Scientist: The target is YlbF from Alicyclobacillus, a cell fate regulator linked to sporulation, competence and biofilm development. The site is a mostly helical surface.

Target sequence: MNSPKPVDMVELLSLTEELADAILESDEVKAYQEAEAKLQNNPKARKLLQQFQDLTEQIAELQARGVPAIHMANMLKTLESVKQELDSEPEAVLLQKSAENVENLLEQIGKQMARPLTEPYTFKKD

Starting binder, a 65-residue minibinder: QSLFSFGFFPAMSLKEALIDWLLNLAPNRISNSKDDDGDDDDVLEEFIRALRSQKNEARAAAASQ

Modelled complex:
């Protein structure tokens, strides 16, 4: 009779799903989803966002192909200009801020979970 | 890079991405424990406890803010 050492994979996966659900229901993620919905109602911001994404993808692809930066200078200037216009749209600013808040929440969760595995005591140590 | 990079947020797969991200936070037991060191269960138990604690903190933040 094997004496199974309980690595409770069922509990691990269940808690992981429950935490993901709790994160999705957080104020931070709700604010992000609301900001995204508001941005969809601003055609100018939506268009600028599409331009930003397209340019970012094009620049990344050219960089991966080894295209010299001098050949991308106009694209980079356009990207900077699109970013400046996005920074003038309230819905885009709200989306960026809410995205940063979600990232901060996730970073904090990740640090808290790593702490019990390496340094359970948070007092300064050597 | 970021799950929440400005501009694109895959709404249909956000839960799946969060689950994957959370599972990748688990220590690399499989890669670090090529041999059975005997501590994998203790670390996984501690990770499960951390998951439970962080779930509660995330829900409290959602409710109060």
């Amino acid at each position: 009779m094997n004496s199974p050492k309980p690595v409770d994979m069922v509990e691990l996966l269940s808690l992981t799903e429950e935490l993901a659900d709790a994160i999705l229901e957080s104020d931070e993620v709700k604010a992000y989803q609301e900001a995204e919905a508001k941005l969809q109602n601003n055609p100018k911001a939506r268009k600028l966002l599409q331009q930003f994404q397209d340019l970012t993808e094009q620049i990344a692809e050219l960089q991966a192909r080894g295209v010299p930066a001098i050949h991308m200078a106009n694209m980079l200037k356009t990207l900077e200009s699109v970013k400046q216009e996005l920074d003038s749209e309230p819905e885009a600013v709200l989306l960026q801020k809410s995205a940063e808040n979600v990232e901060n929440l996730l970073e904090q969760i990740g640090k808290q979970m790593a702490r019990p595995l390496t340094e359970p005591y948070t007092f300064k140590k050597d | 890079q970021s799950l929440f990079s400005f501009g694109f947020f895959p709404a249909m797969s956000l839960k799946e991405a969060l689950i994957d991200w959370l599972l990748n936070l688990a220590p690399n037991r499989i890669s670090n424990s090529k041999d059975d060191d005997g501590d994998d269960d203790d670390v996984l138990e501690e990770f499960i406890r951390a998951l439970r604690s962080q779930k509660n903190e995330a829900r409290a933040a959602a409710a109060s803010q």

Colleague: All structures and outcomes here are computed, not measured. The binder offers an N-terminal loop and two helices. Edited residues are the binder's, and the partners they touch are the target's.

Scientist: The first trial is Phe6Pro + Gly7Tyr + Phe9His, in the loop. Phe6 touches Phe52 and Gln96, Gly7's backbone hydrogen-bonds to Gln53, and Phe9 has no lasting partner. Does this improve or worsen binding?

Colleague: It improves predicted binding, so these edits carry forward. Pro6 meets Leu95, Gln96 and Ala99, while His9 stays free. Tyr7 keeps the backbone bond, nestles among Leu49, Phe52, Leu86, Ala92 and Leu95, and hydrogen-bonds to Asp87 and Gln96. Its ring plausibly fills space glycine leaves empty, though no edit is isolated.

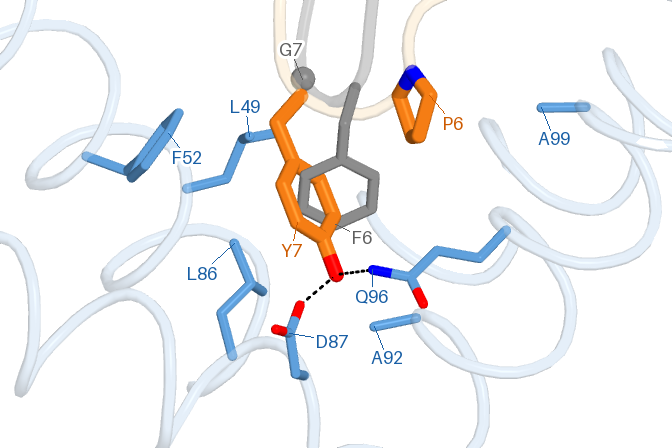
Gly7Tyr and Phe6Pro near target Phe52, Asp87 and Gln96, with old side chains gray, new ones orange and target residues blue. These views use one predicted model apiece and draw its polar contacts as dashes; the description keeps to bonds found in a majority of the models.

Scientist: Tyr7Gln + Glu45Gln replaces that ring and a second-helix residue without steady contacts. Does it weaken or strengthen the association?

Colleague: It weakens the modelled association. Neither glutamine finds a partner, and Pro6 loses Leu95 and Gln96. Glutamine probably cannot fill the ring's largely hydrophobic pocket.

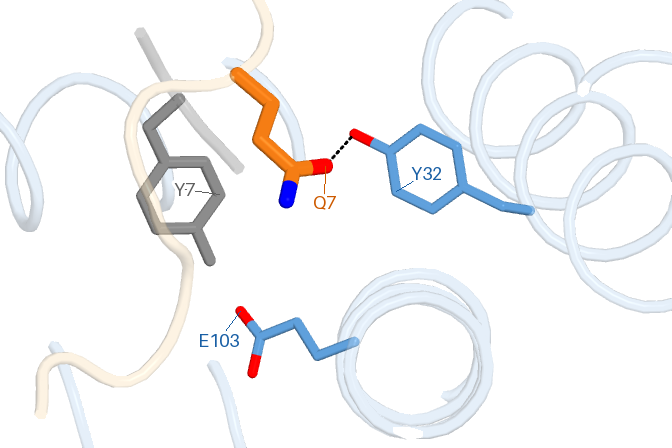
Tyr7Gln with target Tyr32 and Glu103, the old binder overlaid on the new pose.

Scientist: In Leu3Ile + Leu18Gln + Arg52Glu, Leu3 touches Leu106, first-helix Leu18 touches Ile23, Leu24 and Leu106, and second-helix Arg52 salt-bridges Glu11. Is binding predicted to strengthen or weaken?

Colleague: To weaken greatly, with no reliable placement of the binder. Burying a polar glutamine and facing Glu11 with another acid could both be costly.

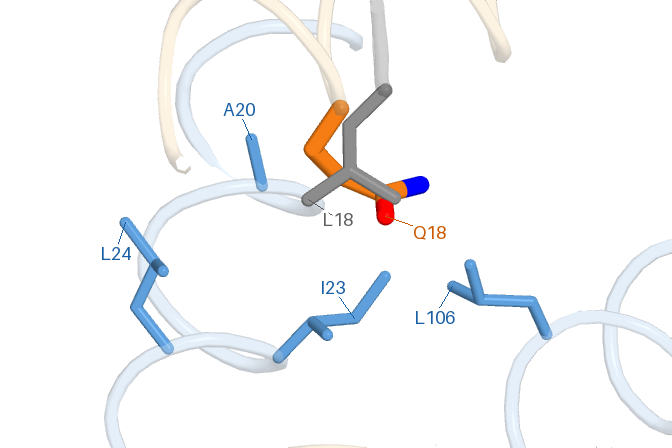
Leu18Gln with target Ile23, Leu24 and Leu106.

Scientist: Leu14Tyr + Leu18His changes first-helix leucines that both touch Leu24. Is binding diminished?

Colleague: Yes, severely in the prediction, and the pose is again uncertain. This hydrophobic patch may not accommodate bulkier or more polar rings.

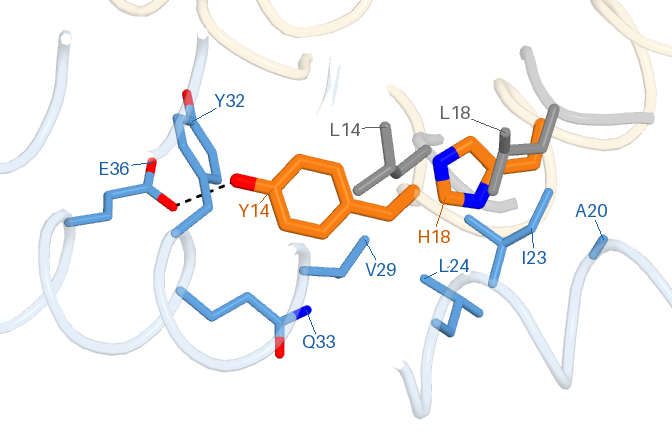
Leu18His and Leu14Tyr near target Ile23, Leu24 and Tyr32.

Scientist: Take Phe4Leu + Lys55Ala. Phe4 contacts Val29, Tyr32, Val102 and Leu106, while second-helix Lys55 touches Leu15 and salt-bridges Glu18. Might this bind more poorly?

Colleague: No, it is expected to bind better and becomes the best design so far. Leu4 sits against Tyr32, Ala99 and Val102, and the backbones of binder residues 3 and 4 hydrogen-bond to Glu103. Ala55 still touches Glu18. A better-seated loop may outweigh the lost salt bridge.

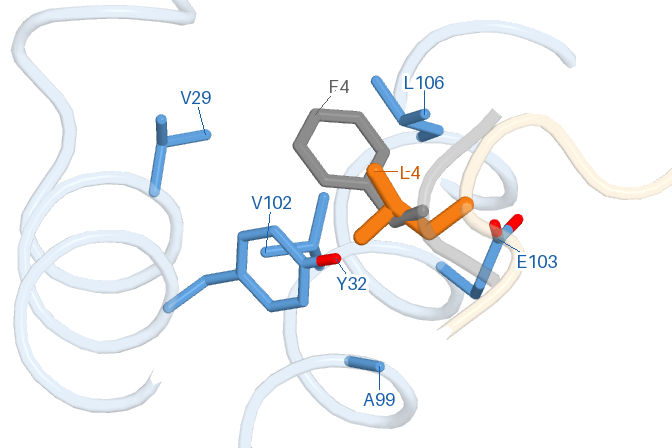
Phe4Leu with target Tyr32, Val102 and Glu103.

Scientist: In Leu25Gln + Glu57Arg, first-helix Leu25 touches Met113, and second-helix Glu57 touches Pro120 and Thr122. What happens to affinity?

Colleague: Predicted affinity hardly moves, so neither edit is kept. Gln25 retains Met113, and Arg57 touches Pro120 and hydrogen-bonds to Gln112. Binder Phe47 loses Met113, so gains and losses may cancel.

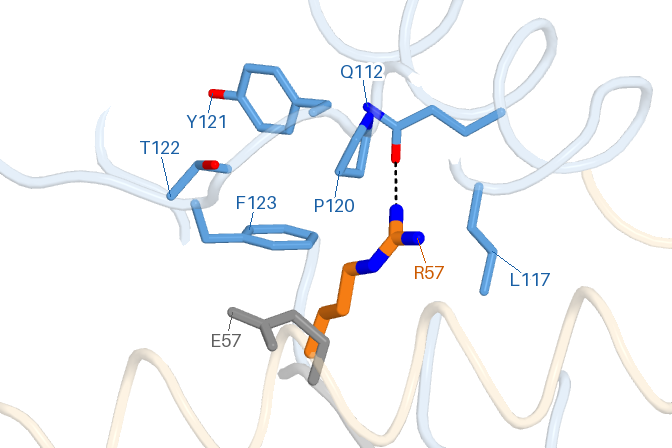
Glu57Arg with target Gln112, Pro120 and Thr122.

Scientist: Leu4Asp + Arg52His + Gln54Phe alters the loop leucine, Glu11's partner, and a second-helix glutamine touching Leu19, Pro120 and Tyr121. Does binding improve or worsen?

Colleague: It worsens sharply in the prediction, with no dependable pose. Aspartate should suit a hydrophobic pocket beside Glu103 badly, but the other edits may contribute.

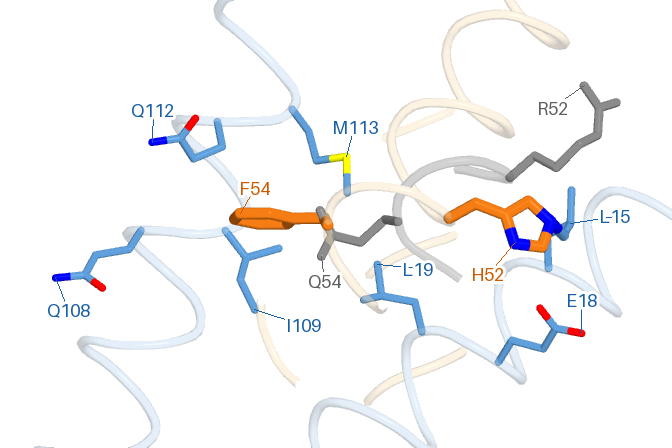
Gln54Phe and Arg52His near target Leu15, Leu19 and Gln112.

Scientist: Leu4Arg + Arg52His again replaces the leucine against Tyr32 and the arginine at Glu11. Is the association weaker or stronger?

Colleague: Far weaker, as modelled. Arg4 salt-bridges Glu103 but abandons the pocket, while His52 keeps Leu15 and loses Glu11. The new charge pair apparently cannot repay those losses.

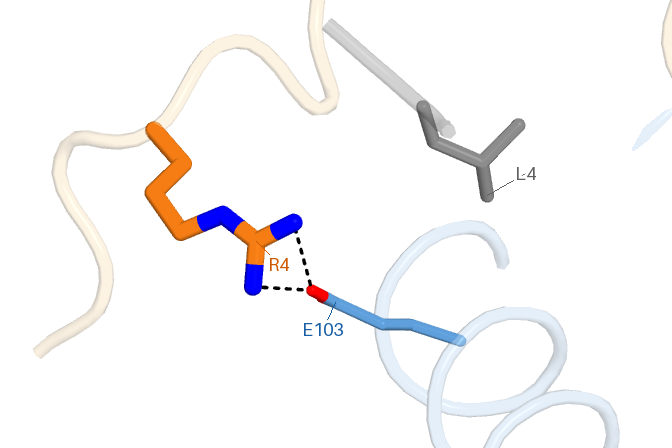
Leu4Arg with target Glu103, the old binder overlaid on the new pose.

Scientist: In Leu3Val + Ala58Val, Leu3 touches Leu106 and bonds to Glu103, while second-helix Ala58 touches Phe123. Is binding predicted to strengthen or weaken?

Colleague: To strengthen, and both edits carry forward. Val3 keeps Leu106, though not the bond here, and Val58 meets Ala22 and Ile109. The extra hydrophobic bulk may seat the helix more snugly.

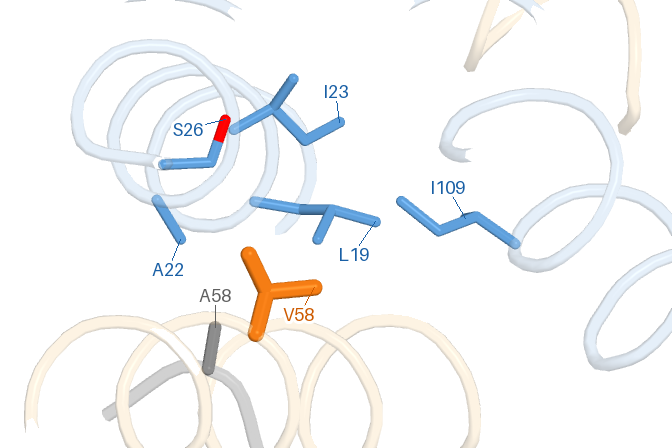
Ala58Val near target Ala22 and Ile109, the old binder overlaid on the new pose.

Scientist: Now Leu14Gln + Gln54Asn. Leu14 touches Leu24, and Gln54 now contacts Leu19, Gln112 and Met113. Is binding diminished?

Colleague: Yes, predicted binding drops steeply. Asn54 touches Leu19 and Ile109 and hydrogen-bonds to Gln112, but Gln14 disengages, the binder shifts, and Val3 and Leu4 lose contacts. Losing the hydrophobic grip on Leu24 may contribute.

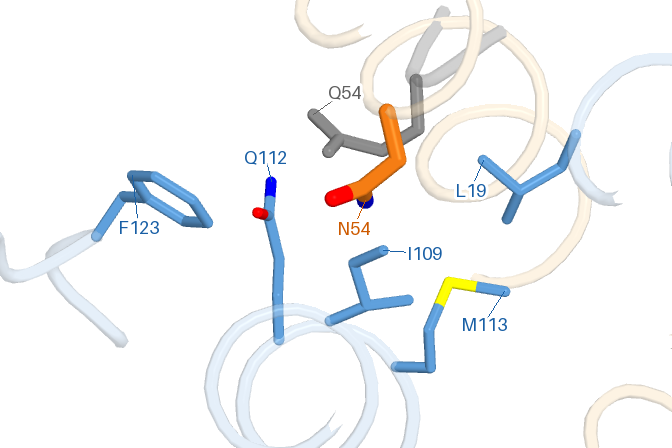
Gln54Asn with target Leu19, Ile109 and Gln112.

Scientist: In Val3Gly + Lys15Arg, Val3 covers Leu106, while first-helix Lys15 touches Leu24 and salt-bridges Glu17 and Asp21. Might this bind more poorly?

Colleague: Yes, poorer binding is expected. Gly3 has no steady partner, Arg15 keeps Asp21 and Leu24 but loses Glu17, and binder Tyr7 loses hydrogen bonds. Glycine may loosen the loop.

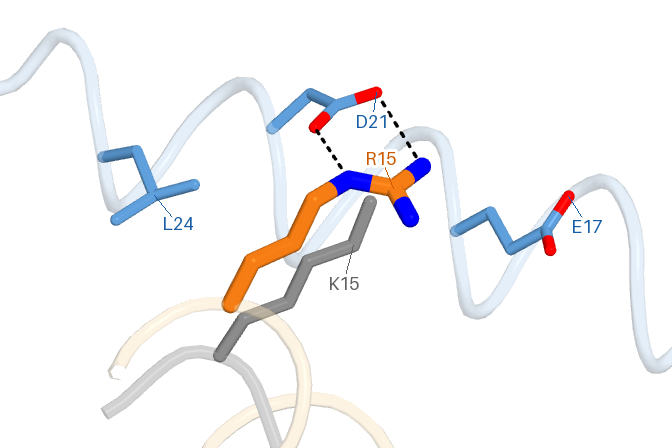
Lys15Arg with target Glu17, Asp21 and Leu24.

Scientist: Leu4Ala + Lys15Ile + Leu25Met changes the residues at Tyr32, the Glu17 and Asp21 pair, and Met113. What does that do to affinity?

Colleague: It greatly reduces predicted affinity. The binder repositions, with Ala4 disengaged, Ile15 at Ile23 and Leu106, and Met25 at Leu117. Alanine is probably too small for its pocket, and isoleucine cannot pair with acids.

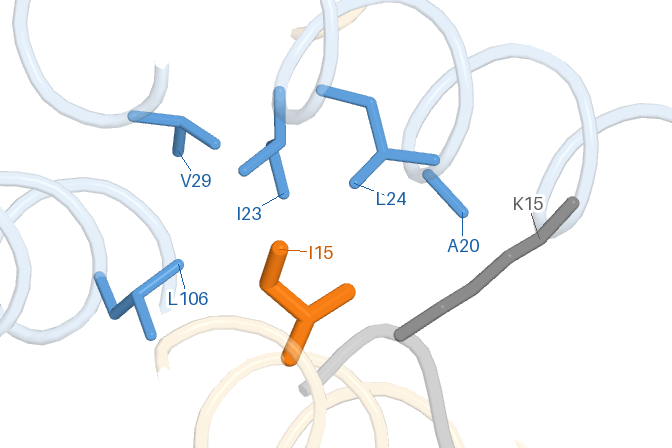
Lys15Ile near target Ile23 and Leu106, the old binder overlaid on the new pose.

Scientist: In Tyr7Phe + Leu25Ala, Tyr7 fills its pocket and hydrogen-bonds to Asp87, while Leu25 touches Met113. Does binding improve or worsen?

Colleague: It worsens greatly in the prediction. Phe7 keeps Leu49, Phe52 and Gln53 but loses Leu86, Asp87, Ala92 and Leu95, and Ala25 only grazes Met113. The hydroxyl may hold the ring in place, though the alanine could share the blame.

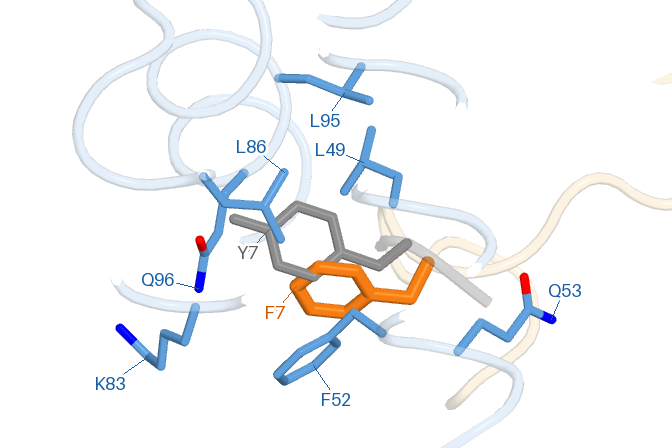
Tyr7Phe with target Leu49, Phe52 and Gln53.

Scientist: Leu4Val + Leu22Asn replaces the leucine at Tyr32 and a first-helix leucine touching Thr16, Leu19 and Ala20. Is the association weaker or stronger?

Colleague: Much weaker, as modelled. Val4 keeps leucine's partners, while Asn22 hydrogen-bonds to Thr16's backbone but loses Ala20. Burying a polar amide is a plausible cost, although binder Tyr7 also loses its Asp87 bond.

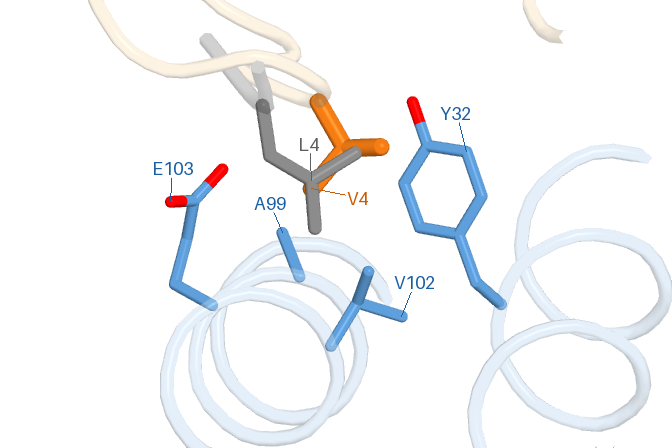
Leu4Val with target Tyr32, Ala99 and Val102.

Scientist: In Glu46Tyr + Ala62Gln, Glu46 only brushes Leu117, and Ala62 grazes Glu25 and Ser26. Is binding predicted to strengthen or weaken?

Colleague: To weaken. Yet Tyr46 lies against Pro116 and Leu117, and Gln62 touches Ser26 and hydrogen-bonds to Ala22's backbone. The contacts don't explain the decline.

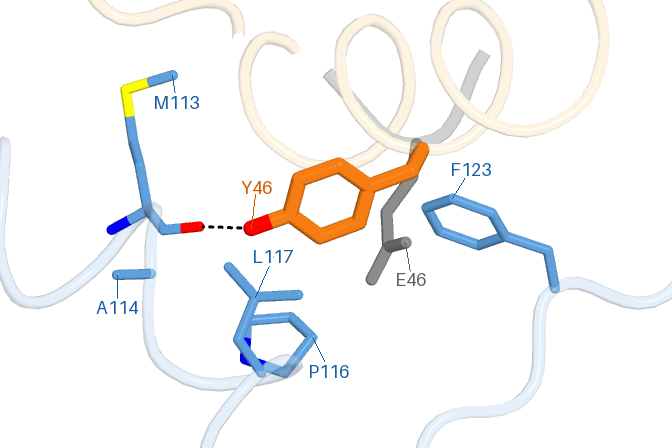
Glu46Tyr with target Pro116 and Leu117.

Scientist: In Phe8Ile + Asp41Tyr, loop Phe8 rests on Phe52 and Thr56, while second-helix Asp41 hardly reaches Lys5. Is binding diminished?

Colleague: Yes, in the prediction. Neither new residue holds a contact, and binder Tyr7 loses Leu86 and Asp87. The Phe8 ring may brace the loop.

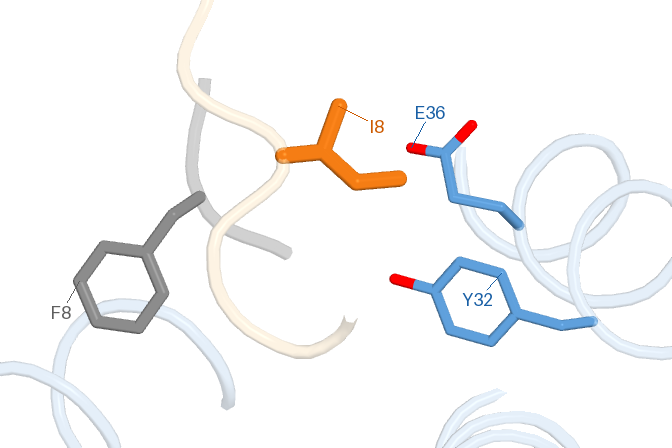
Phe8Ile with target Tyr32 and Glu36, the old binder overlaid on the new pose.

Scientist: Lys15Met + Asp41Asn + Gln54Ser replaces the partners of Glu17 and Asp21, of Lys5, and of Leu19, Gln112 and Met113. Might this bind more poorly?

Colleague: Yes, far poorer binding is expected, with no trustworthy pose. Methionine cannot form salt bridges, and serine may be too short.

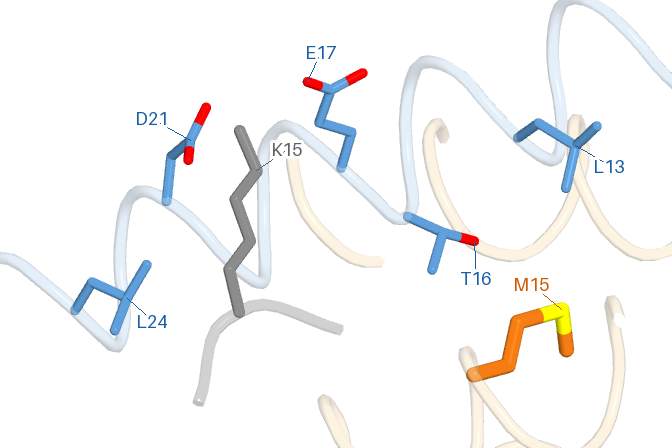
Lys15Met near target Glu17 and Asp21, the variant overlaid on the earlier pose.

Scientist: In Ile48Met + Glu57Arg, second-helix Ile48 touches Glu11, and Glu57 now has no steady partner. What happens to affinity?

Colleague: Predicted affinity rises, making this the best design so far. Met48 reaches Glu11, Leu12 and Leu15, while Arg57 stays free. Methionine's longer reach is a plausible reason, though an effect of the charge change isn't excluded.

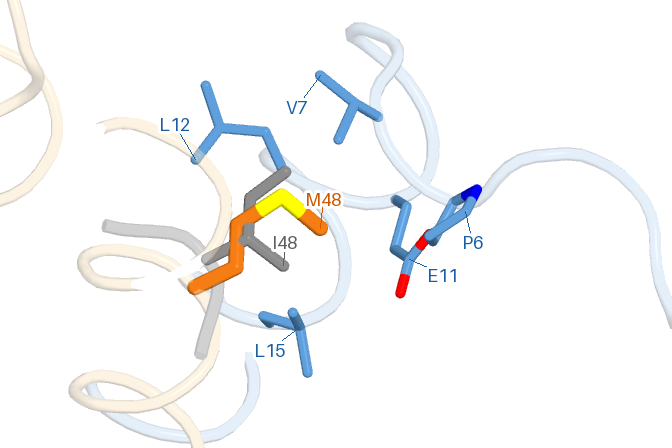
Ile48Met with target Glu11, Leu12 and Leu15.

Scientist: In Trp21His + Ala50Gln, first-helix Trp21 covers Leu106, Ile109 and Gly110, and second-helix Ala50 touches Met113. Does binding improve or worsen?

Colleague: Neither; the prediction is about level, so the edits are dropped. His21 only skims Leu106, while Gln50 keeps Met113 and adds Pro116, perhaps compensating.

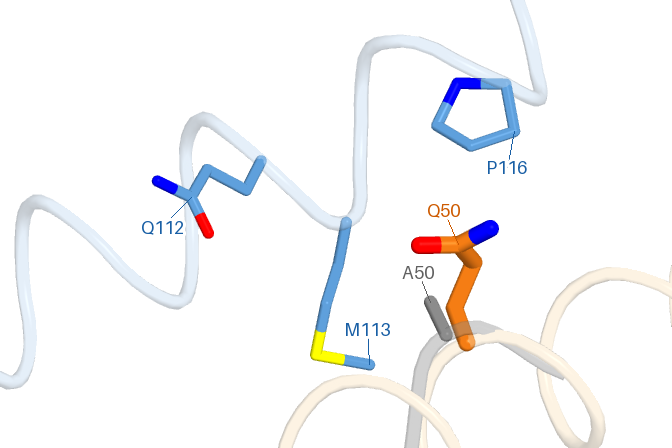
Ala50Gln with target Gln112, Met113 and Pro116.

Scientist: Which design is best overall?

Colleague: The one carrying Leu3Val + Phe4Leu + Phe6Pro + Gly7Tyr + Phe9His + Ile48Met + Lys55Ala + Glu57Arg + Ala58Val. It is predicted to bind far better than the start, with a confidently modelled interface.

Final sequence: QSVLSPYFHPAMSLKEALIDWLLNLAPNRISNSKDDDGDDDDVLEEFMRALRSQANRVRAAAASQ

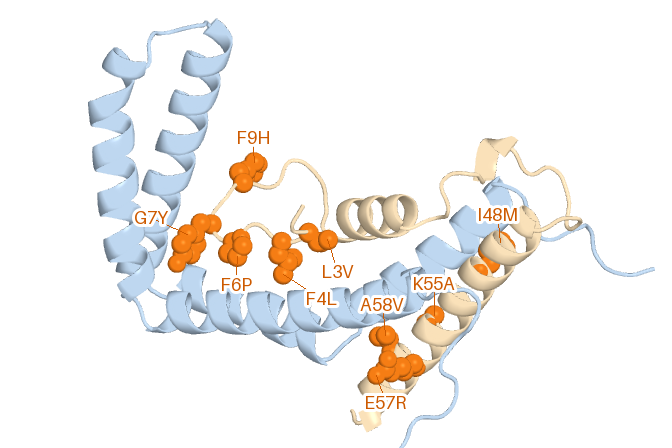
The final complex, target pale blue and binder pale orange, with side chains that differ from the start as orange spheres.

Scientist: So what does this target want?

Colleague: Since edits came in groups, individual preferences are inferences. In the binder's loop, the predictions favor valine at 3 against target Leu106, leucine at 4 against Tyr32 and Val102, and backbone bonds to Glu103. They also favor proline at 6, tyrosine at 7 reaching Asp87, and phenylalanine at 8 against Phe52.

On the binder's helices, they favor leucines at 14, 18 and 22 over the target's hydrophobic stretch from Leu19 to Leu24, with methionine at 48, glutamine at 54 and valine at 58. Binder Lys15 and Arg52 supply positive charge for target Glu17, Asp21 and Glu11.

They argue against charged or tiny residues at binder position 4, polar replacements for those helix leucines, and removing the charge at 15 or 52. Extra contacts at the edge of the site do not guarantee better predicted binding.